Scientist: The target is mobile mystery protein B from Hyphomicrobiales: IGIDPVQIGVQLRGLMDDARYWADNNTYSAIEVAVRLHHKLVFIHPFPNGNGRHARIMADVVLEKIYGAEPIDWTSGSNLQKMSERRAAYIAALKAADNYDLEPMLAFVGPGVS

The starting binder is this nanobody: EVQLQASGGGFVQPGGSLRLSCAASGSTDSILFIGWFRQAPGKEREFVSAIGLGRSGASYYADSVKGRFTISRDNSKNTVYLQMNSLRAEDTATYYCAPTFLPYSGDVYGYWGQGTQVTVSS

Here is the predicted structure of the unmutated complex.
Amino acid sequence: IGIDPVQIGVQLRGLMDDARYWADNNTYSAIEVAVRLHHKLVFIHPFPNGNGRHARIMADVVLEKIYGAEPIDWTSGSNLQKMSERRAAYIAALKAADNYDLEPMLAFVGPGVS
Amino acid sequence: EVQLQASGGGFVQPGGSLRLSCAASGSTDSILFIGWFRQAPGKEREFVSAIGLGRSGASYYADSVKGRFTISRDNSKNTVYLQMNSLRAEDTATYYCAPTFLPYSGDVYGYWGQGTQVTVSS
């Protein structure tokens, strides 16, 4: 899980170059860029812990700063009772993304980036 | 091109406090995070803290400073602050602020401004 620490810097610079290219060329919608960036950051695993939180924050900052869009509601309005279900769905969506299927993550974040 | 200028360093006794400022000259529209880094003589530059420039203002801290340092942002002044409490001798270093998107790695866009010296000594 994650990549060789020596490669982390190279992979992160490449990821930011990809994100810039996607934005400049309208390759993907704002939310799809956010989802792709989020997944790549989790996969690169640049931190000992907190990678999911950082990936979610980075996606939201990109939406706000680059696209002028609202951040994702990663909790989907969940109360404490639903947080374990929400976490399970999130993990499943990450596993699907590892196998090149982003549809579960796109469904997880919802259609409403406004 | 944006330039970030760190200031507010000084001499303080152990247990004391200082507040550092990171003022941006120019637009921060292309910057996702601003981070604080430090370098003691003979050591590598290391990550201290970072704050996201999105509305949430998400903050990050190196384990060595958690609970003692607080990063904050004043959007009206285009300035990021690092409040340093309970200072220790090992916090002695030159402190730098820089744009980043990877707060824990020390990997920045290569734009280091002048630092501000913090010396914690009896």
């Amino acid at each position: 899980i994650g990549i060789d620490p020596v490669q982390i810097g190279v992979q992160l610079r490449g990821l930011m170059d990809d994100a810039r290219y996607w934005a400049d060329n309208n390759t993907y919608s704002a939310i799809e860029v956010a989802v792709r960036l989020h997944h790549k950051l989790v996969f690169i695993h640049p931190f000992p812990n907190g990678n999911g939180r950082h990936a979610r924050i980075m996606a939201d900052v990109v939406l706000e700063k680059i696209y002028g869009a609202e951040p994702i509601d990663w909790t989907s309005g969940s109360n404490l009772q639903k947080m374990s279900e929400r976490r399970a769905a999130y993990i499943a969506a990450l596993k699907a993304a590892d196998n090149y299927d982003l549809e579960p993550m796109l469904a997880f974040v919802g259609p409403g980036v406004s | 091109e944006v330039q970030l200028q760190a200031s507010g360093g000084g001499f303080v006794q152990p247990g004391g406090s200082l507040r550092l400022s990171c003022a941006a000259s120019g637009s921060t529209d292309s910057i996702l995070f601003i981070g604080w880094f430090r370098q003691a003589p003979g050591k590598e530059r290391e990550f201290v803290s970072a704050i996201g420039l999105g509305r949430s203002g998400a903050s990050y801290y190196a384990d060595s400073v958690k609970g003692r340092f607080t990063i904050s942002r004043d959007n009206s002044k285009n300035t990021v602050y690092l409040q340093m409490n309970s200072l220790r001798a090992e916090d002695t270093a030159t402190y730098y602020c820089a744009p980043t998107f990877l707060p824990y790695s020390g990997d920045v866009y290569g734009y280091w401004g002048q630092g501000t010296q913090v010396t914690v000594s009896s």

Where do they meet, numbering each chain sequentially rather than by an antibody scheme?

Colleague: On a mostly helical surface of the target. Its Leu12, Met16, Ile57, Met58 and Val61 offer nonpolar contacts, along with Phe47 in a loop, while Arg13, Arg20, His54, Glu64 and Lys65 supply polar and charged groups. All structures and binding changes here are computed, and none has been confirmed by measurement.

Scientist: Taking the starting nanobody as the reference, is the design with R55H and P103Q a stronger or weaker binder?

Colleague: Weaker, by prediction. In the reference, Arg55 in CDR2 forms salt bridges with target Glu64 and Glu70, and Pro103 in CDR3 rests against target His54. Histidine is mostly uncharged, so it may give up that attraction, but this design has no reliable pose to check.

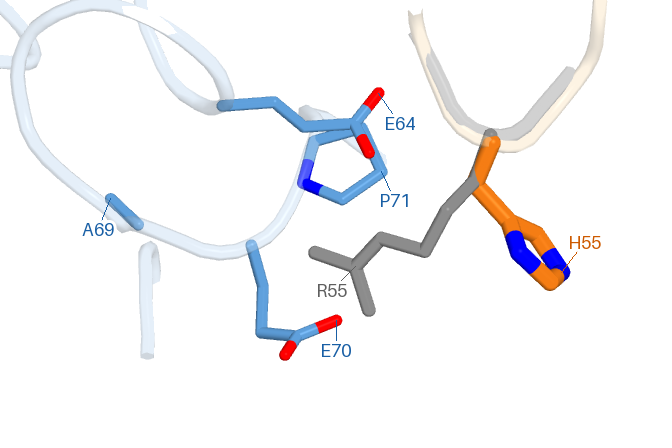
R55H overlaid on the reference pose near target Glu64 and Glu70, with the old side chain gray, the new one orange and target residues blue. Throughout, dashed lines are the polar contacts of just the one model drawn; the text counts only contacts that most of the models share.

Scientist: Do R55N and D107T bring a gain in affinity?

Colleague: No, they reduce predicted affinity. Both remove a charge that pairs with the target: Arg55 with the two glutamates, and Asp107 in CDR3 with Arg13. Neutral replacements cannot form salt bridges, a plausible cost, though their own contacts are uncertain.

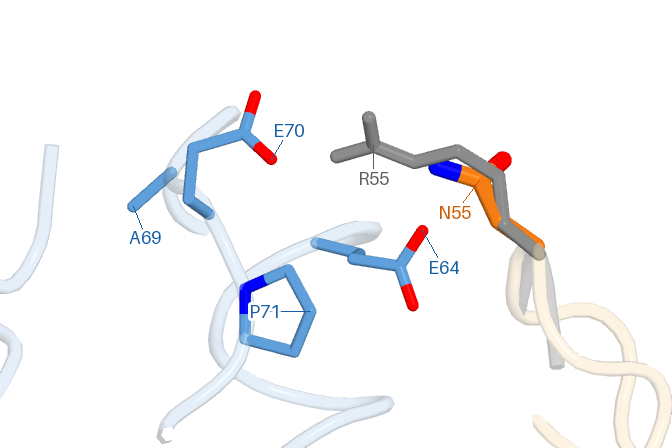
R55N overlaid on the reference pose near target Glu64 and Glu70.

Scientist: What's the effect of R55L with L102S?

Colleague: Negative, as modelled. Besides losing the arginine, this puts a small polar serine in CDR3 where Leu102 nestles against target Leu12, Pro46 and Phe47. The new pose is unclear, and since Arg55 never changes alone in these designs, its share of the losses is unknown.

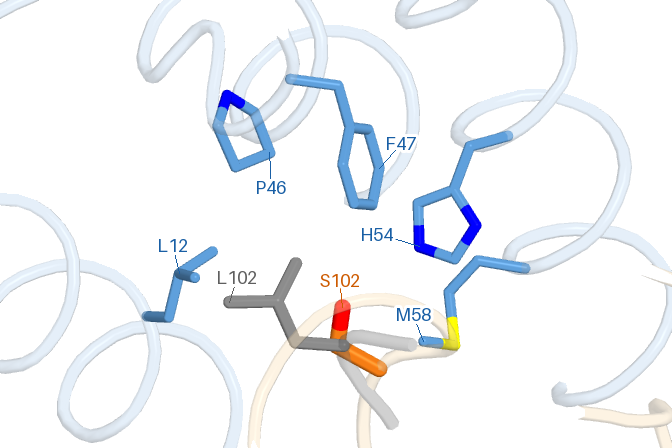
L102S overlaid on the reference pose beside target Leu12, Pro46 and Phe47.

Scientist: Should the combination of F33Q, L53Y and Y104R be avoided?

Colleague: Yes, predicted binding drops. Phe33 in CDR1 lies against target His54, Ile57 and Met58, Tyr104 in CDR3 meets target Phe47, and Leu53 in CDR2 only grazes target Lys65. The replacements can't be placed reliably, but trading two aromatic rings for flexible polar side chains probably sacrifices packing.

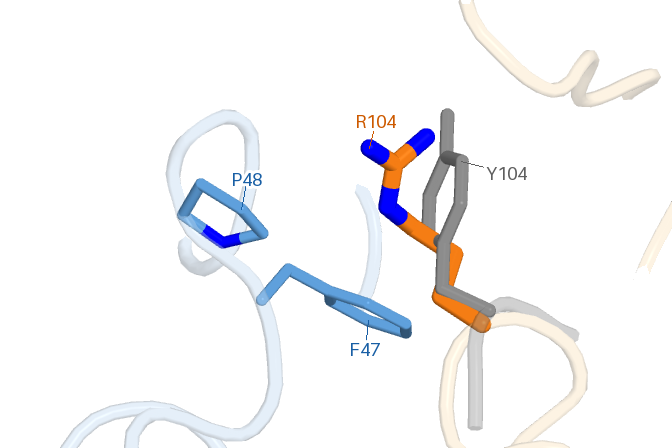
Y104R overlaid on the reference pose beside target Phe47 and Pro48.

Scientist: Do F33W and G54M impair binding?

Colleague: Yes, binding is predicted to suffer. Tryptophan may be too large for Phe33's place on the helix, and methionine adds bulk where CDR2's Gly54 skims target Val61 and Glu64. Without a dependable pose, crowding is only an inference.

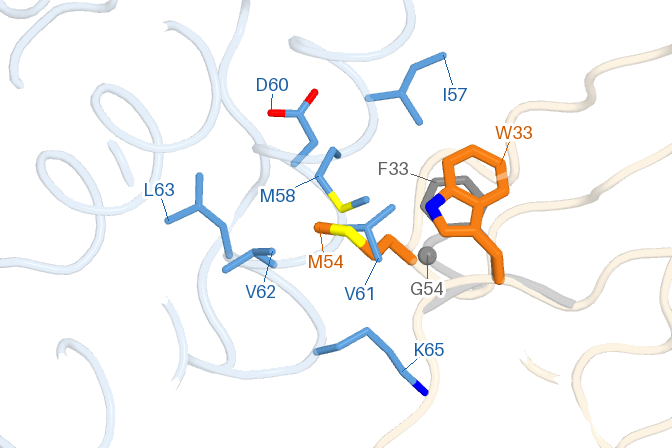
F33W and G54M overlaid on the reference pose near target Ile57, Met58 and Val61.

Scientist: Is the design with L32F and L102V stronger or weaker than the reference?

Colleague: Weaker, in the prediction. Leu32 in CDR1 touches target Val61 and Lys65, and phenylalanine enlarges it, while valine shortens Leu102's reach toward target Leu12 and Phe47. The resulting contacts are uncertain, so neither mutation can be singled out.

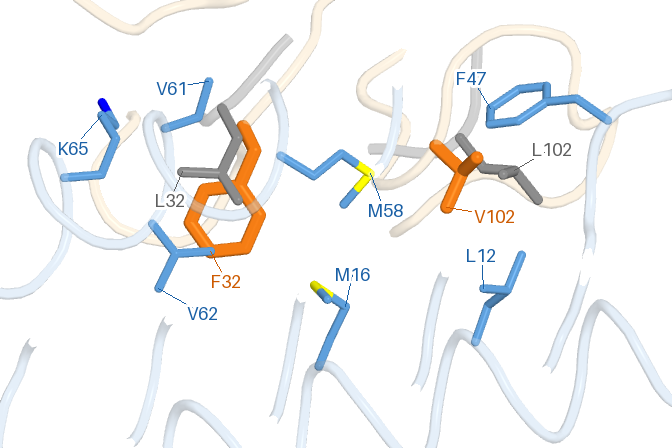
L32F and L102V with target Leu12, Phe47, Val61 and Lys65.

Scientist: Do L32F, F101L and P103F together bring a gain in affinity?

Colleague: Yes, predicted affinity improves, and this becomes the reference. Phe32 keeps target Val61 and Lys65 and adds Met16, Val62 and Ile66. In CDR3, Leu101 retains the contacts with target Leu12 and Met16 and the backbone hydrogen bond to His54, and also reaches Met58. Phe103 covers target Phe47 as well as His54.

Binder Arg55 loses its salt bridge to target Glu64, but binder Ser56 gains a hydrogen bond there. Broader nonpolar packing probably explains the gain, though the credit belongs to the set: L32F also appears in the preceding, weaker-predicted design.

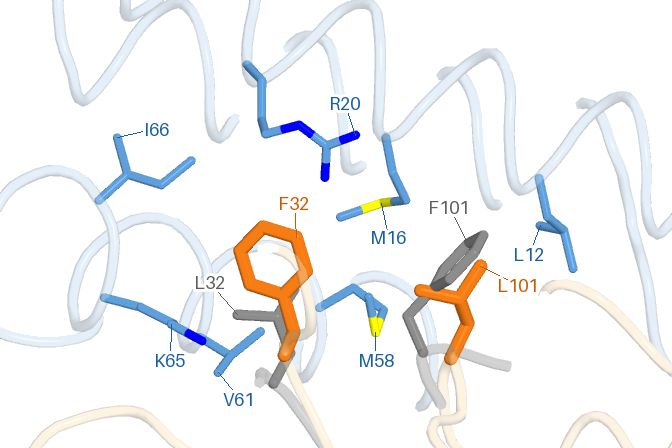
L32F and F101L with target Leu12, Met16, Met58, Val61 and Ile66.

Scientist: What's the effect of D29E, L53I and S56G?

Colleague: Negative, by prediction. Binder Asp29 and Leu53 only brush target Lys65, and their replacements are conservative. Glycine removes the hydroxyl of Ser56, the new partner of target Glu64, and may loosen CDR2. That is a reasonable suspect, though no trustworthy pose confirms it.

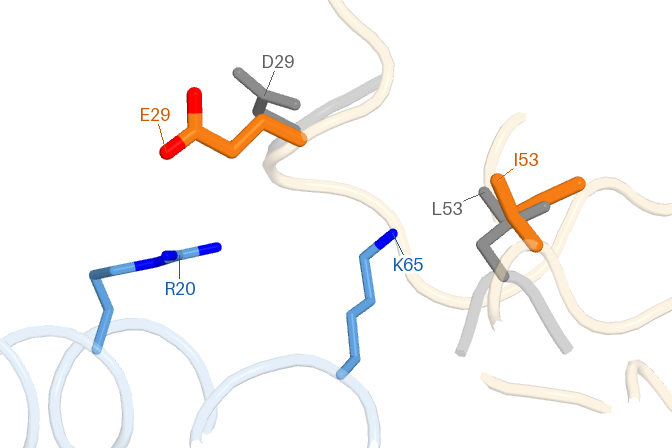
D29E and L53I with target Arg20 and Lys65.

Scientist: Should Y109G with G110A be avoided?

Colleague: Yes, computed binding falls. In CDR3, Tyr109 hardly reaches target Arg13 and Gly110 has no lasting contact, so the contacts don't explain it. The loop's shape may change, but the new pose is uncertain.

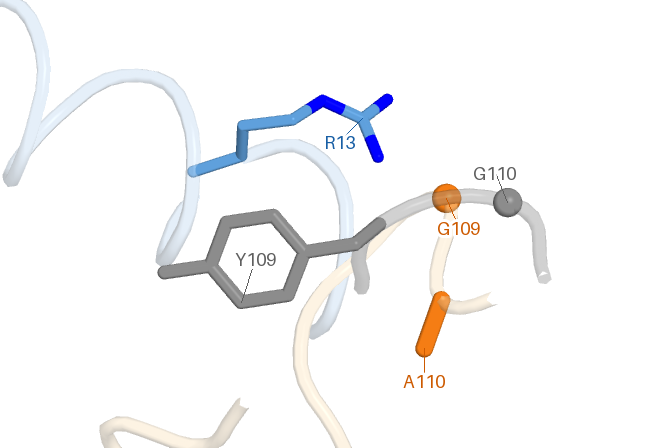
Y109G and G110A overlaid on the reference pose near target Arg13.

Scientist: Does F103S alone impair binding?

Colleague: Yes, predicted binding is impaired. Serine hydrogen-bonds to target His54, but the ring's packing against Phe47 and His54 disappears, as does binder Leu101's backbone bond to His54. In this setting, the new bond apparently doesn't repay those losses.

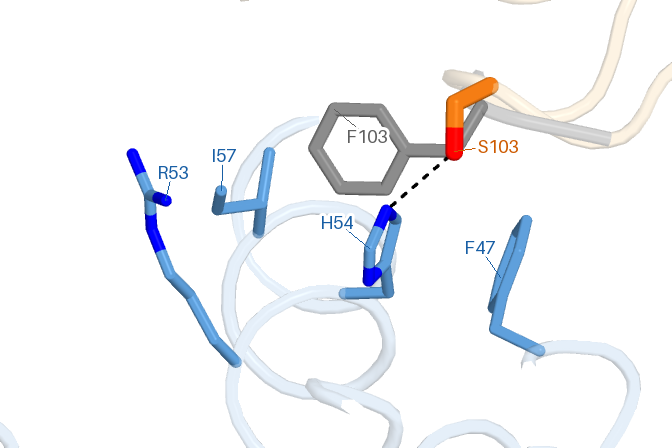
F103S with target Phe47, Arg53, His54 and Ile57.

Scientist: Is the I31T design a stronger or weaker binder?

Colleague: Weaker, as computed. Ile31 in CDR1 hydrogen-bonds to target Lys65 through its backbone, which threonine could also do, so that contact offers no explanation. Perhaps isoleucine helps shape the loop; the new geometry is too uncertain to say.

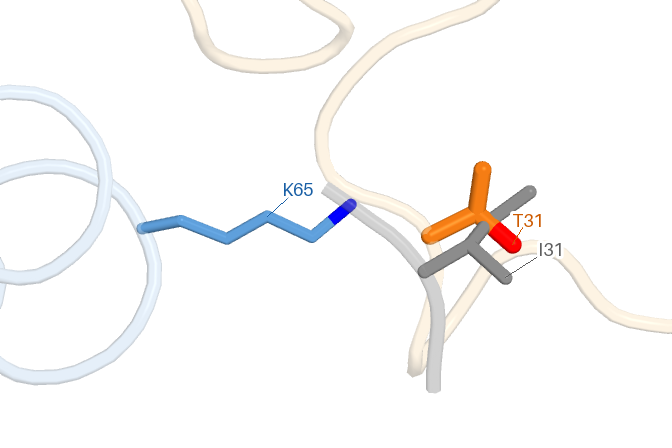
I31T with target Lys65.

Scientist: Are T28V and F103Y a gain-of-affinity pair?

Colleague: No, they lower expected affinity. Thr28 in CDR1 makes a backbone hydrogen bond to target Lys65, and Phe103 sits against target Phe47 and His54. One mutation removes a hydroxyl and the other adds one at a packed surface. With no firm pose, either could be responsible.

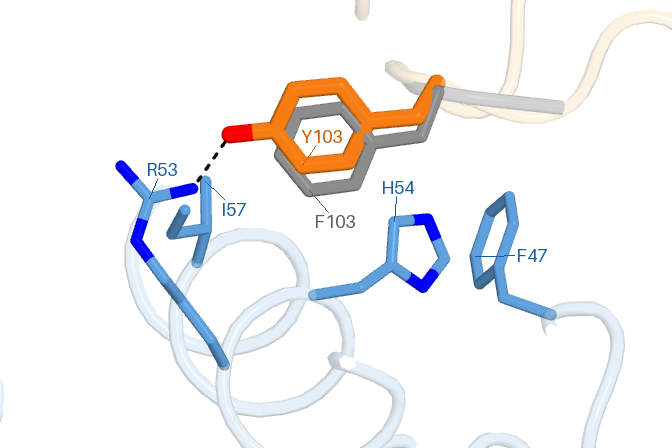
F103Y with target Phe47, Arg53, His54 and Ile57.

Scientist: What do F32Y and L53R do to binding?

Colleague: Negative, and the predicted loss is large. Tyrosine brings a hydroxyl to Phe32's mostly nonpolar patch of target Met16, Val61, Val62 and Ile66. Arginine brings a positive charge near target Lys65. Burying a polar group and repelling a like charge could both hurt, although neither side chain can be placed with confidence.

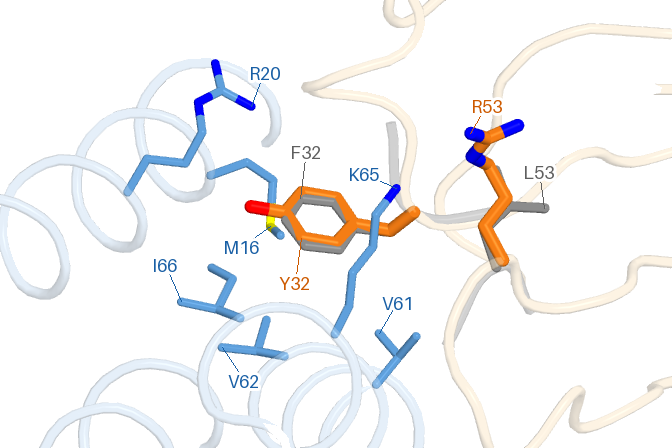
F32Y and L53R overlaid on the reference pose near target Met16, Val62, Lys65 and Ile66.

Scientist: Should V108E be avoided?

Colleague: No, it boosts predicted binding and is carried into the reference. This CDR3 position keeps its backbone hydrogen bond to target Arg13 while losing valine's packing there. A negative charge near the arginine may help, though no salt bridge appears.

The loop's other contacts shift too. Binder Leu101 gains target Arg13, and binder Leu102 trades target His54 and Ile57 for Ile8 and Leu12, so part of the benefit may be indirect.

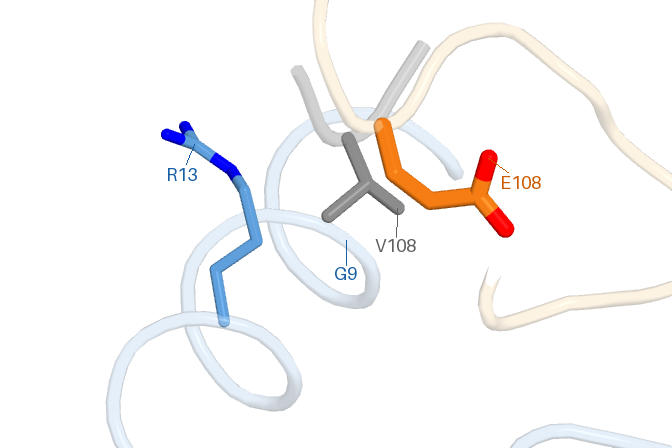
V108E with target Gly9 and Arg13.

Scientist: Do F32W and F103S together impair binding?

Colleague: No, they improve it in the prediction, making this the reference. Trp32 keeps target Met16, Val61, Lys65 and Ile66, adds Arg20, and recovers Val62, a contact lost with V108E. Phe103, by now lying on target Ile57 and Met58, gives way to a serine touching Phe47. Binder Leu102 leaves target Ile8, Leu12 and Phe47 for Met58.

Since F103S alone is unfavorable in an earlier reference, it is tempting to credit tryptophan's broader ring. But CDR3 now sits differently, so serine may suit it better, and the two effects can't be separated.

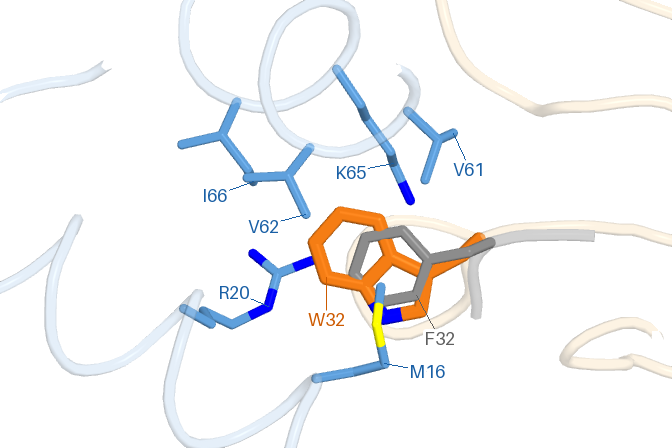
F32W with target Met16, Arg20, Val61, Val62, Lys65 and Ile66.

Scientist: Is the Y104F design stronger or weaker than that reference?

Colleague: Neither, it is predicted to be about on par, so the reference stays. Tyr104 leans on target Phe47 and Pro48, whereas phenylalanine makes no persistent contact, and binder Trp32 loses target Arg20. Those contacts seem to contribute little here.

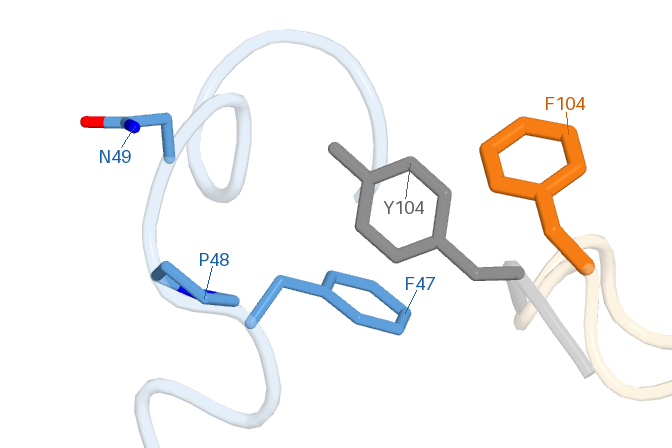
Y104F with target Phe47, Pro48 and Asn49.

Scientist: Is A58K a gain-of-affinity mutation?

Colleague: No, predicted affinity is essentially unchanged, and it isn't kept. Ala58 in CDR2 has no stable contact in the reference, and lysine only just reaches target Glu64. Opposite charges that meet so loosely probably gain little over staying in water.

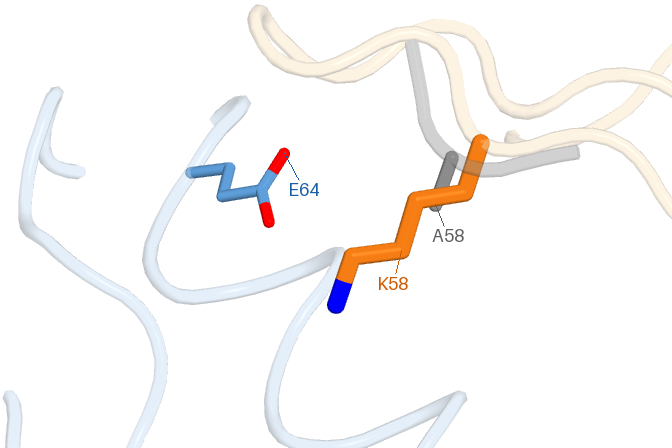
A58K with target Glu64.

Scientist: What's the effect of I31V with L102W?

Colleague: Negative, by a large computed margin. Valine trims Ile31, whose backbone bonds to target Lys65, while tryptophan greatly enlarges Leu102 against target Met58. Crowding is plausible, but the pose is unresolved, and I31T suggests that the isoleucine matters too.

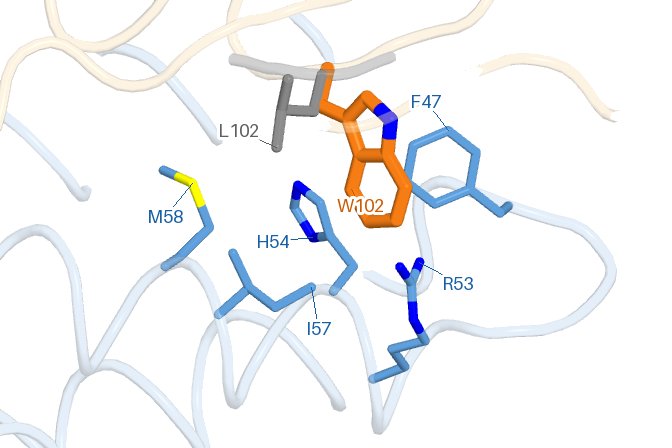
L102W with target Phe47, His54, Ile57 and Met58.

Scientist: Which design is best overall?

Colleague: The one carrying L32W, F101L, P103S and V108E relative to the start. Its predicted binding is far better than the starting nanobody's, with moderate confidence in the modelled interface. Its sequence is: EVQLQASGGGFVQPGGSLRLSCAASGSTDSIWFIGWFRQAPGKEREFVSAIGLGRSGASYYADSVKGRFTISRDNSKNTVYLQMNSLRAEDTATYYCAPTLLSYSGDEYGYWGQGTQVTVSS

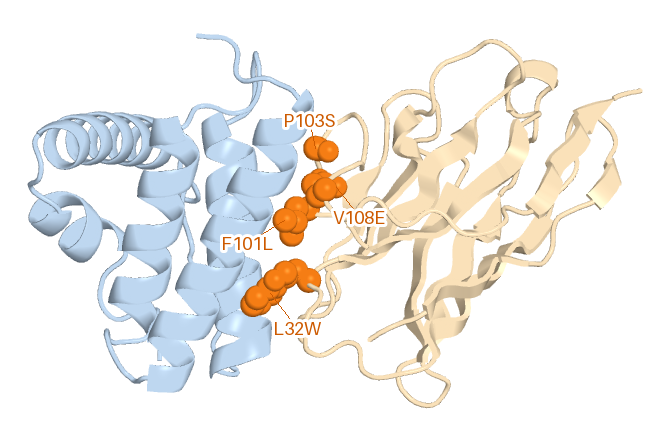
The final complex, with the target pale blue, the binder pale orange and side chains that differ from the start as orange spheres.

Scientist: So what does this target want from a binder?

Colleague: The predictions favor nonpolar coverage of its helices, edged with hydrogen bonds. On the binder, that means a large aromatic at 32 against target Met16, Val61, Val62 and Ile66, phenylalanine at 33 over Ile57 and Met58, and leucines at 101 and 102, which between them cover Leu12, Met16 and Met58. They favor glutamate at 108 near target Arg13, and keeping CDR1's backbone bonds to target Lys65 and the bonds from binder Arg55 and Ser56 to target Glu64. The choice at binder position 103 seems to depend on its surroundings, while Y104F and A58K are tolerated.

They disfavor threonine at 31. With less certainty, because the mutations come in combinations, they also argue against extra bulk at 33, 54 or 102, shrinking Leu102, replacing Arg55 or Ser56, pairing Tyr32 with Arg53, and altering Tyr109 and Gly110, even though those two contact the target so little.